# An antibody Fv against the PurS subunit

The target is the bacterial phosphoribosylformylglycinamidine synthase subunit PurS: MFKVKIYISLKEGVADPQGITIKNALDSLGYSGVERVRYGKYLQVYLKNSDKKKLQKKIDDMCKKILVNPVIESYEYEIEEVK

The starting antibody Fv is: VH: QVQLPESGPRLVKPSETLSLTCSVSGESITDYRSYWTWIRQHPGKGLEWIGNIYSRAGAYYSPSLKTRLTISIDTSKNQFYLRLNSATAADTAVYYCARVTTKRKEKGGGHDVIDVWGQGTTVTVSS VL: DIVMTQSPLSLPVTPGEPASISCRSSQSLELRTRRFYVDWYLQKPGQSPQLLIYLNSYRASGVPDRFSGSGSGTYFTLKISRVEAEDVGVYYCMQNFHIIETFGQGTKVEIK

In silico complex, binder last:
């Protein structure tokens, strides 16, 4: 079985209201030195698959089809075999 | 076998609207694996990105053109369009439409590239 | 905006010799892991641009192995190990790390 860690983030330059809200909250709580906050998504997808190359194709397909808006977001992933 | 011919008027008068059509063949414009872009090249100059459109999420525009620019899709015709209002001589260029698609690799995810370009159409803005 | 600065802007070459083109970005093009969001395009005389190298170091389909890309951070290089007459044209680096996509100014490669 494979554990897939998927990291989805806004492209540089995309407006990020959630990141701005979090930064403002940190400033209000007295945390100095916070220059910016960028909000993203982290997904763990567990898949049964016997072929790692076929798994990569499936993961990229899932990302492009449903998980990611390719115009404003980027994605990276790591695949870990688990028992 | 994806082909992207551009079409539209080659001469546009100042203050009028520059309008171009990209006719997509060999792929559905609604295919989730691709999004579509306009790029232009001024006389004797380099390439300038204009904007992207994704059938499932809409468009994103170059800030320098955003106030005058609309990019749209007609799924029934398998076409996408460039509309640039209030044209000036500075908009004189060769205009390309192109396909953006994901190149997969073994490590760490896909990467979007401009893999198919139209032949380009020259638009002159002059009185 | 991320400014992409190419050097040289003009590169006369002798067939059979190596060529090198650099591209410097005003910001890092690395998101999380040593993936560098720089692509290279070639525009041959009278033609539309074509993809040459993507993600810094991967050759597009049909691109000869004499072309290679490398670099990291903000500095990237395209190399041609042995220039051929068909390699003339304008080479552009491009980034799509930022939502506002930008190209370098172009490097015109021509035969001496």
């Amino acid at each position: 079985m494979f554990k897939v860690k998927i990291y989805i983030s806004l492209k540089e330059g995309v407006a990020d209201p959630q990141g701005i809200t979090i930064k403002n909250a940190l400033d209000s709580l007295g945390y100095s030195g916070v220059e910016r906050v960028r909000y993203g998504k982290y997904l763990q997808v567990y898949l049964k698959n016997s072929d790692k190359k076929k798994l990569q194709k499936k993961i990229d397909d899932m990302c492009k089809k449903i998980l990611v808006n390719p115009v404003i977001e980027s994605y990276e992933y790591e695949i870990e075999e688990v028992k | 076998q994806v082909q992207l011919p551009e079409s539209g008027p080659r001469l546009v008068k100042p203050s009028e609207t520059l309008s171009l059509t990209c006719s997509v063949s060999g792929e559905s414009i609604t295919d989730y694996r691709s999004y579509w872009t306009w790029i232009r090249q001024h006389p004797g100059k380099g390439l300038e990105w204009i904007g992207n459109i994704y059938s499932r999420a809409g468009a994103y525009y170059s800030p320098s053109l955003k106030t005058r620019l609309t990019i749209s899709i007609d799924t029934s015709k398998n076409q996408f369009y460039l509309r640039l209002n209030s044209a000036t001589a500075a908009d004189t260029a060769v205009y390309y439409c192109a396909r953006v698609t994901t190149k997969r690799k073994e490590k760490g995810g896909g990467h979007d590239v401009i893999d198919v370009w139209g032949q380009g159409t020259t638009v002159t803005v002059s009185s | 905006d991320i400014v992409m600065t190419q050097s040289p802007l003009s590169l006369p070459v002798t067939p059979g010799e190596p060529a090198s083109i650099s591209c410097r970005s005003s910001q890092s093009l690395e998101l999380r892991t040593r993936r560098f969001y720089v692509d290279w395009y070639l525009q041959k005389p009278g033609q539309s641009p074509q993809l040459l190298i993507y993600l810094n170091s991967y050759r597009a389909s049909g691109v000869p192995d004499r072309f290679s890309g490398s670099g990291s951070g903000t500095y990237f290089t395209l190399k041609i190990s042995r220039v051929e007459a068909e390699d003339v044209g304008v080479y552009y680096c491009m980034q799509n790390f930022h939502i506002i996509e930008t190209f370098g100014q172009g490097t015109k490669v021509e035969i001496k």

The site spans a charged target helix (Gln56 to Lys65), strand residues including Tyr75 to Glu78, and loops at Lys11 to Val14 and Pro70 to Ile72. Binder residues are marked HC (heavy chain) or LC (light chain), and unmarked residues belong to the target. Numbering is sequential along each chain.

All structures and binding effects described here are computed, not measured. Each variant is compared with the baseline, the best design up to that point.

## HC Tyr60→Met + HC Glu106→Asp + LC Ile99→Asp

HC Tyr60 grazes Gly13, Val71 and Ile72, and the HC Glu106 backbone hydrogen-bonds to Gln56. LC Ile99 nestles among Lys11, Gly13, Val14, Val71 and Ile72, sharing a backbone hydrogen bond with Glu12.

The variant ranks far worse. HC Asp106 keeps its bond, but LC Asp99 loses Val71, Ile72 and the Glu12 bond. A carboxylate probably suits this largely nonpolar patch poorly, although HC Met60 also makes less contact.

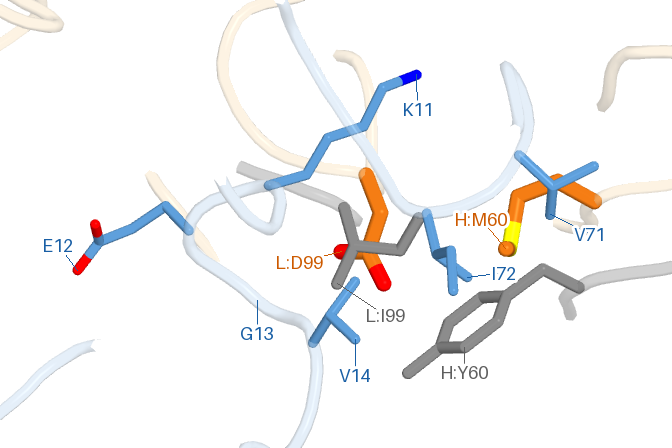
LC Ile99→Asp and HC Tyr60→Met near target Glu12, Val14, Val71 and Ile72, with old side chains gray, new ones orange and target residues blue. These views use one predicted model apiece and draw its polar contacts as dashes; only those that persist from model to model count as bonds in the text.

## HC Gly109→Pro + HC Gly110→His

HC Gly109 lies loosely beside Asp60, Tyr75 and Tyr77, while the HC Gly110 backbone hydrogen-bonds to Asp60.

Predicted affinity is lower. HC His110 meets Tyr75 and Tyr77 and bonds to the Tyr75 backbone, but the Asp60 bond disappears, and HC Pro109 finds no lasting partner. The loop may need glycine's conformational freedom.

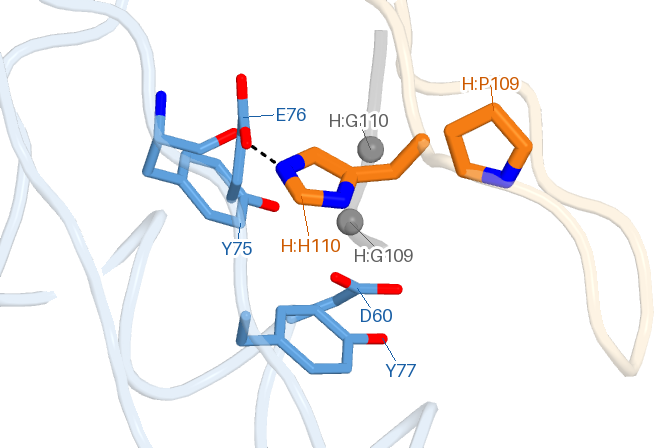
HC Gly110→His and HC Gly109→Pro with target Asp60, Tyr75 and Tyr77.

## HC Tyr32→Asp + HC Gly110→Ile + LC Leu31→His

HC Tyr32 rests against Asp61, Lys64 and Lys65 and hydrogen-bonds to Asp61. HC Gly110 bonds to Asp60, and LC Leu31 leans on Glu76.

The modelled interface deteriorates. HC Asp32 retains the lysines but loses Asp61, HC Ile110 exchanges the Asp60 bond for contact with Tyr75, and LC His31 only skims Ser74 and Glu76. Any of these losses could contribute.

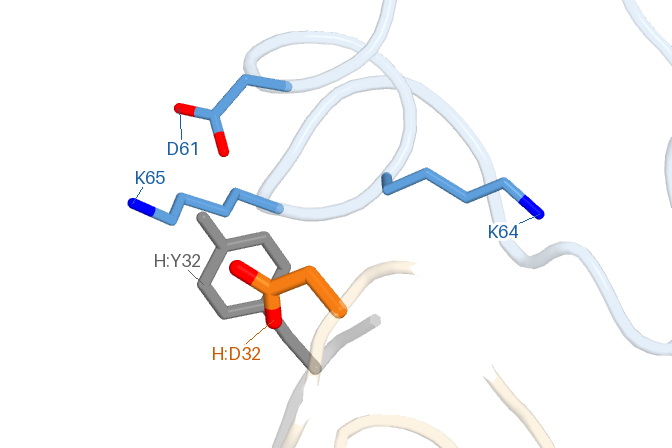
HC Tyr32→Asp with target Asp61, Lys64 and Lys65.

## HC Gly108→Ser + HC Gly110→Arg

Both glycines form hydrogen bonds through their backbones, HC Gly108 with the Tyr77 backbone and HC Gly110 with Asp60.

This pair is predicted to destabilize the complex. HC Arg110 gains a salt bridge to Asp60 and a hydrogen bond to Tyr77, yet HC Ser108 disengages and LC Arg32 loses its salt bridge to Glu78. The new side-chain contacts apparently do not repay the losses.

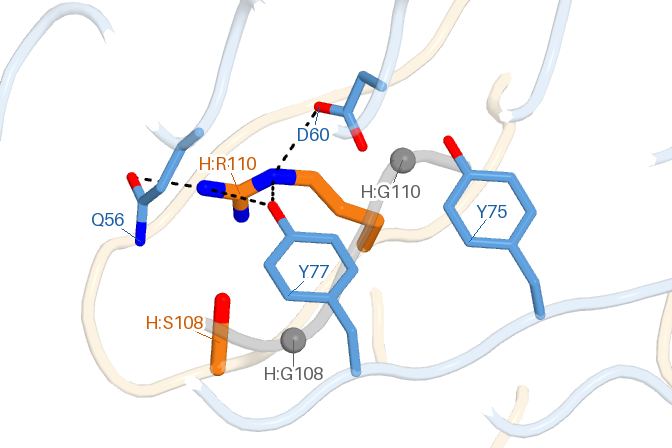
HC Gly110→Arg and HC Gly108→Ser with target Asp60, Tyr75 and Tyr77.

## HC Tyr32→Thr + LC Tyr37→Asn

HC Tyr32 spans Asp61, Lys64 and Lys65, whereas LC Tyr37 only brushes Ser74 to Glu76.

The variant ranks better and becomes the baseline. HC Thr32 touches just Lys65, and LC Asn37 has no persistent contact, so neither obviously explains the gain. Removing bulky rings may let the loops resettle: HC Ala57 now reaches Pro70 and HC Tyr60 reaches Val71, as HC Tyr35 releases both.

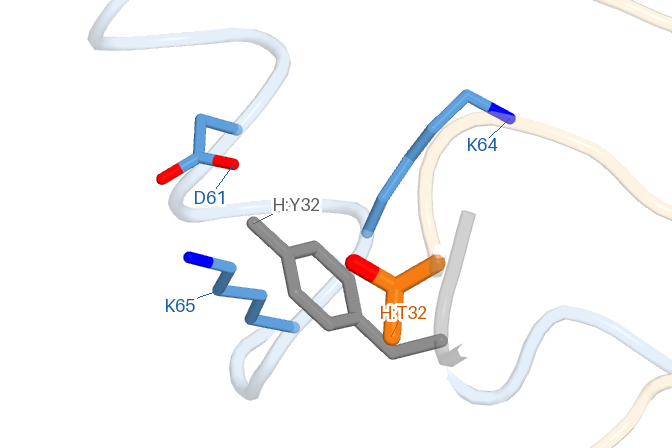
HC Tyr32→Thr with target Asp61, Lys64 and Lys65.

## HC Tyr54→Val + HC Gly108→Lys + HC Asp112→Trp

HC Tyr54 covers Pro70 and Val71, HC Gly108 now only grazes Tyr77, and HC Asp112 forms a salt bridge with Lys64.

The result is inferior by the score. HC Val54 keeps its partners and HC Lys108 reaches Gln56 and Glu78, but HC Trp112 merely brushes Tyr75. Leaving Lys64 without this countercharge is a plausible cost.

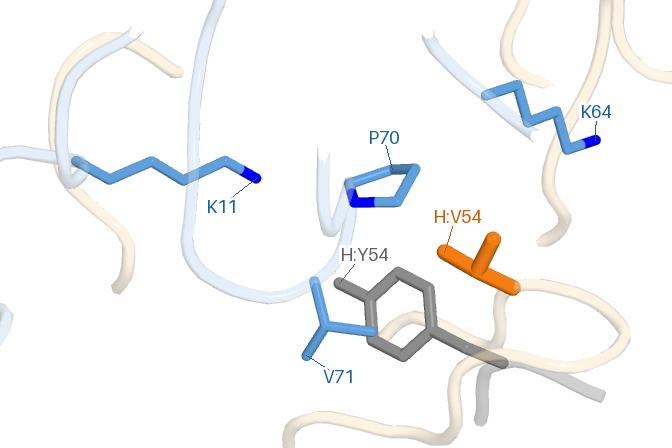
HC Tyr54→Val with target Pro70 and Val71.

## HC Tyr60→Arg + HC Glu106→Ser + HC Gly108→Pro

HC Tyr60 sits against Val71, while HC Glu106 and HC Gly108 make slight contact with Gln56 and Tyr77, respectively.

Predicted affinity is much lower. The new residues keep those partners, though HC Ala57 loses Pro70 and LC Ile99 loses Lys11. The contacts hardly explain so large a decline, but a charge beside valine or a proline-stiffened loop might.

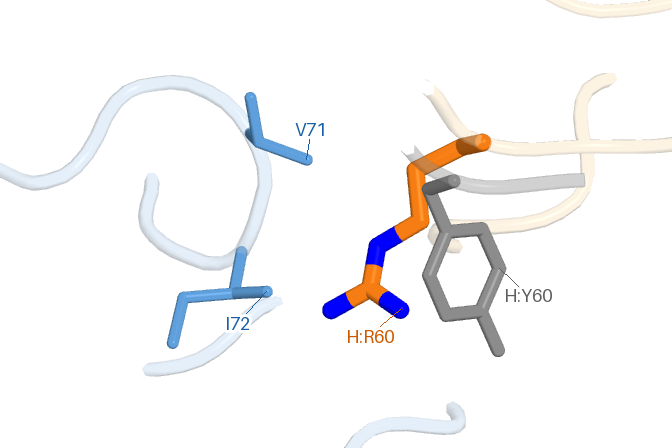
HC Tyr60→Arg with target Val71 and Ile72.

## HC Arg33→Phe + HC Glu106→Asp + HC Gly108→Leu

All three original residues are marginal contacts: HC Arg33 with Lys64, HC Glu106 with Gln56, and HC Gly108 with Tyr77.

Together the mutations are predicted to stabilize the complex, and all are carried forward. HC Phe33 lies across Lys57, Asp60, Asp61 and Lys64, HC Leu108 restores the backbone bond with Tyr77, and HC Asp106 stays peripheral. A neutral ring can cover the lysines' aliphatic stems without arginine's repulsion, which may help, although its contribution is not isolated.

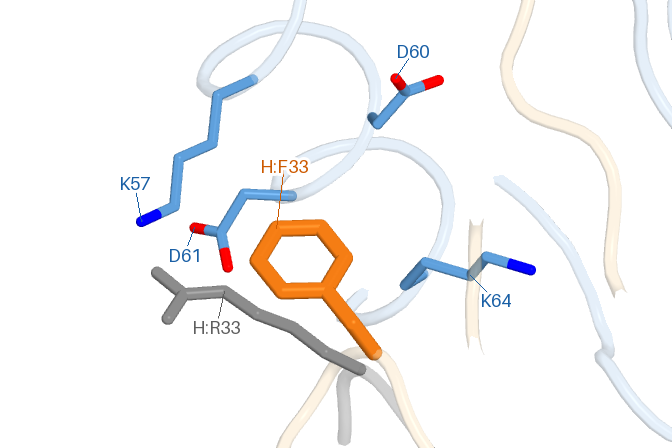
HC Arg33→Phe with target Lys57, Asp60, Asp61 and Lys64.

## LC Arg32→Lys + LC Ile99→Tyr

LC Arg32 contacts Tyr7 and bonds through its backbone to Glu76. LC Ile99 fits among Lys11, Gly13, Val14 and Ile72, its backbone paired with Glu12.

The modelled interface deteriorates sharply. LC Lys32 preserves its contacts, while LC Tyr99 keeps the Glu12 bond but loses Ile72, as aspartate did. This patch may prefer a compact, branched hydrocarbon.

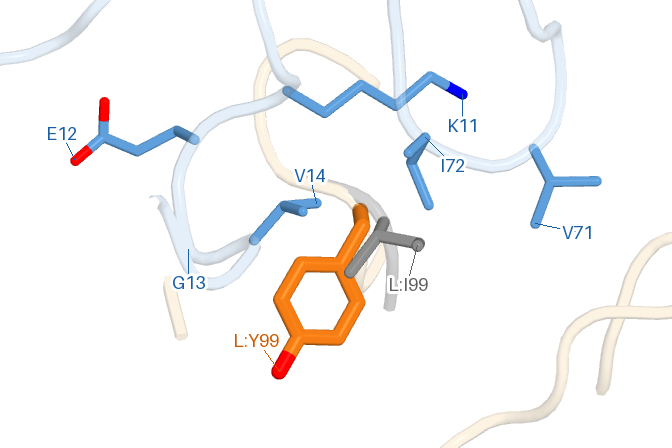
LC Ile99→Tyr with target Lys11 to Val14, Val71 and Ile72.

## HC Gly110→Arg + LC Leu31→Ile

HC Gly110 supplies its backbone bond to Asp60, and LC Leu31 rests on Glu76.

This variant is far inferior by the score. Here HC Arg110 touches only Tyr75, and LC Ile31 largely withdraws from Glu76. The salt bridge from HC Asp112 to Lys64 also vanishes, suggesting a wider disturbance of CDR-H3, the third heavy-chain binding loop.

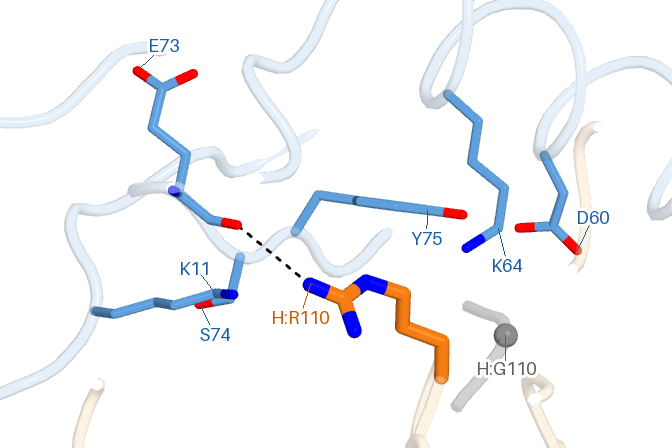
HC Gly110→Arg with target Asp60, Lys64 and Tyr75.

## HC Phe33→Asn + HC Asp106→Met

HC Phe33 covers the helix from Lys57 to Lys64, while HC Asp106 just reaches Gln56.

Predicted affinity falls steeply. HC Met106 remains marginal, HC Asn33 offers only a hydrogen bond to Lys64, and HC Asp112 loses its salt bridge. The missing aromatic surface is the likelier cause.

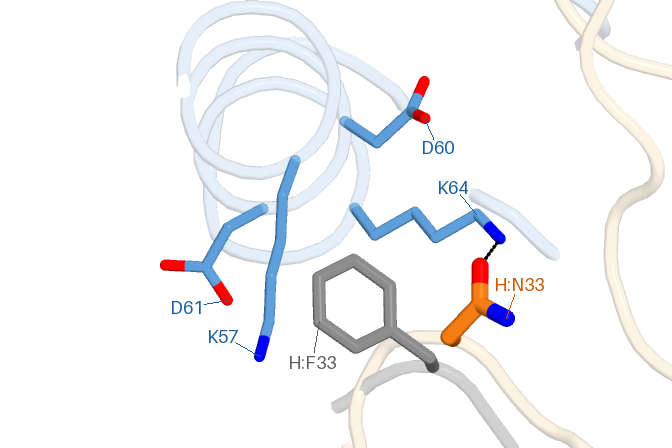
HC Phe33→Asn with target Lys57, Asp60, Asp61 and Lys64.

## HC Arg104→Glu + HC Gly110→Arg

HC Arg104 runs along Gln56, Lys57 and Asp60, forming a salt bridge with Asp60 despite the nearby positive charge of Lys57. HC Gly110 also bonds to Asp60.

The combination is predicted to destabilize the complex greatly. HC Arg110 bridges to Asp60 and contacts Tyr75 and Tyr77, but HC Glu104 loses the helix packing and puts negative charge near Asp60. Repulsion probably adds to the cost of replacing glycine.

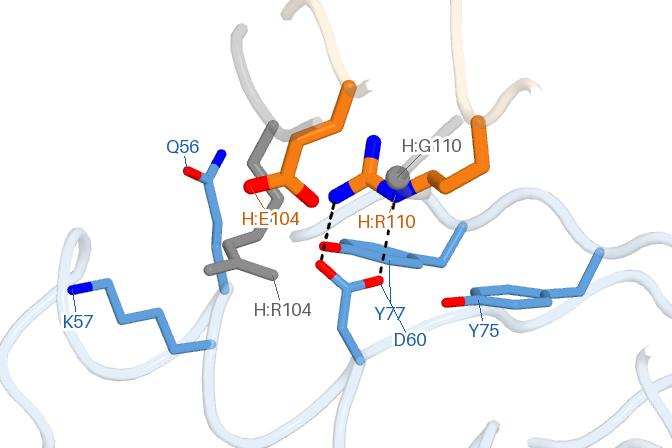
HC Gly110→Arg and HC Arg104→Glu with target Lys57, Asp60, Tyr75 and Tyr77.

## HC Thr32→Gln + HC Phe33→Asp + HC Arg104→His

HC Thr32 touches Lys64 and Lys65, HC Phe33 lies across the helix, and HC Arg104 pairs with Asp60.

The variant ranks worse. HC Gln32 retains only Lys65, HC Asp33 forms a salt bridge with Lys57, and HC His104 hydrogen-bonds to Asp60 and Tyr77. These polar links seem not to replace the ring's packing and the salt bridges lost at Asp60 and Lys64.

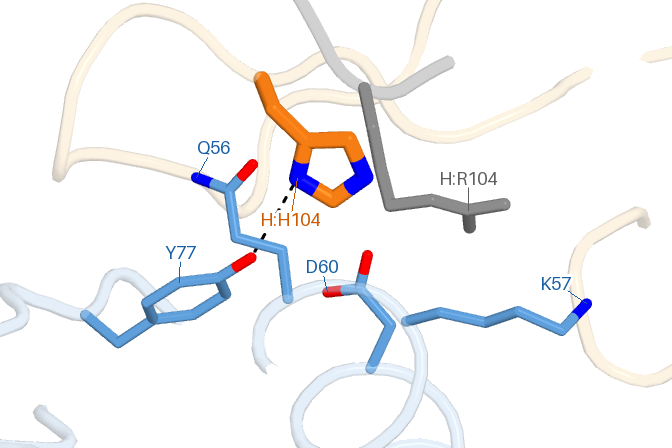
HC Arg104→His with target Gln56, Lys57, Asp60 and Tyr77.

## HC Asp106→Glu + LC His98→Asp

HC Asp106 skims Gln56, and LC His98 lies against Glu12 and Gly13.

By the score, the variant is inferior. HC Glu106 stays peripheral, while LC Asp98 keeps Glu12 but loses Gly13. A smaller, acidic side chain beside a glutamate is plausibly unfavorable.

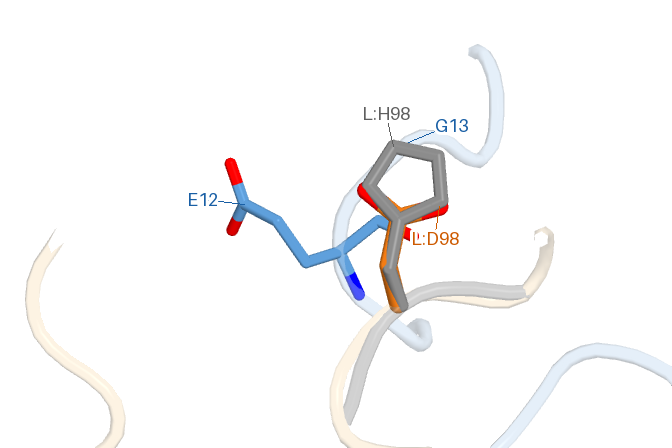
LC His98→Asp with target Glu12 and Gly13.

## HC Tyr54→Arg + LC Arg35→Tyr

HC Tyr54 sits over Pro70 and Val71, and LC Arg35 forms a salt bridge with Glu76.

The modelled interface deteriorates greatly. HC Arg54 keeps both partners and bonds to the Pro70 backbone, but brings positive charge near Lys64. LC Tyr35 makes no lasting contact. Both changes probably weaken charge complementarity.

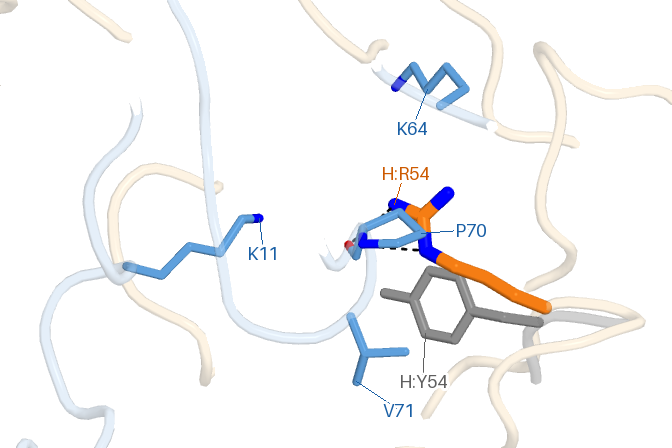
HC Tyr54→Arg with target Lys64, Pro70 and Val71.

## The final design

The best design carries HC Tyr32→Thr + HC Arg33→Phe + HC Glu106→Asp + HC Gly108→Leu + LC Tyr37→Asn. It ranks far better than the start, and its interface is predicted with confidence.

Its sequence is: VH: QVQLPESGPRLVKPSETLSLTCSVSGESITDTFSYWTWIRQHPGKGLEWIGNIYSRAGAYYSPSLKTRLTISIDTSKNQFYLRLNSATAADTAVYYCARVTTKRKDKLGGHDVIDVWGQGTTVTVSS VL: DIVMTQSPLSLPVTPGEPASISCRSSQSLELRTRRFNVDWYLQKPGQSPQLLIYLNSYRASGVPDRFSGSGSGTYFTLKISRVEAEDVGVYYCMQNFHIIETFGQGTKVEIK

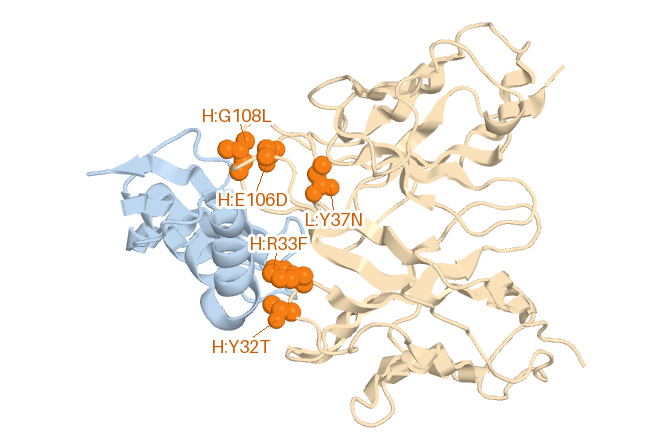
The whole final complex, with the target pale blue, the binder pale orange and side chains that differ from the start as orange spheres.

## What the target wants

Since every variant combines mutations, preferences at single positions are inferences. Against the helix, the predictions favor an aromatic ring at HC 33 with threonine beside it at HC 32, arginine at HC 104 for Asp60, and aspartate at HC 112 for Lys64. Along the strand, they favor backbone pairing of HC Leu108 with Tyr77, and LC Leu31 and LC Arg35 against Glu76. Over the target loops, they favor tyrosines at HC 54 and 60, histidine at LC 98 and isoleucine at LC 99.

They disfavor charge on the nonpolar patch around Val71, acids near Asp60 or Glu12, and extra positive charge near Lys64. Above all, they favor keeping HC Gly110: every variant that replaces it ranks worse, even when the new side chain gains a salt bridge.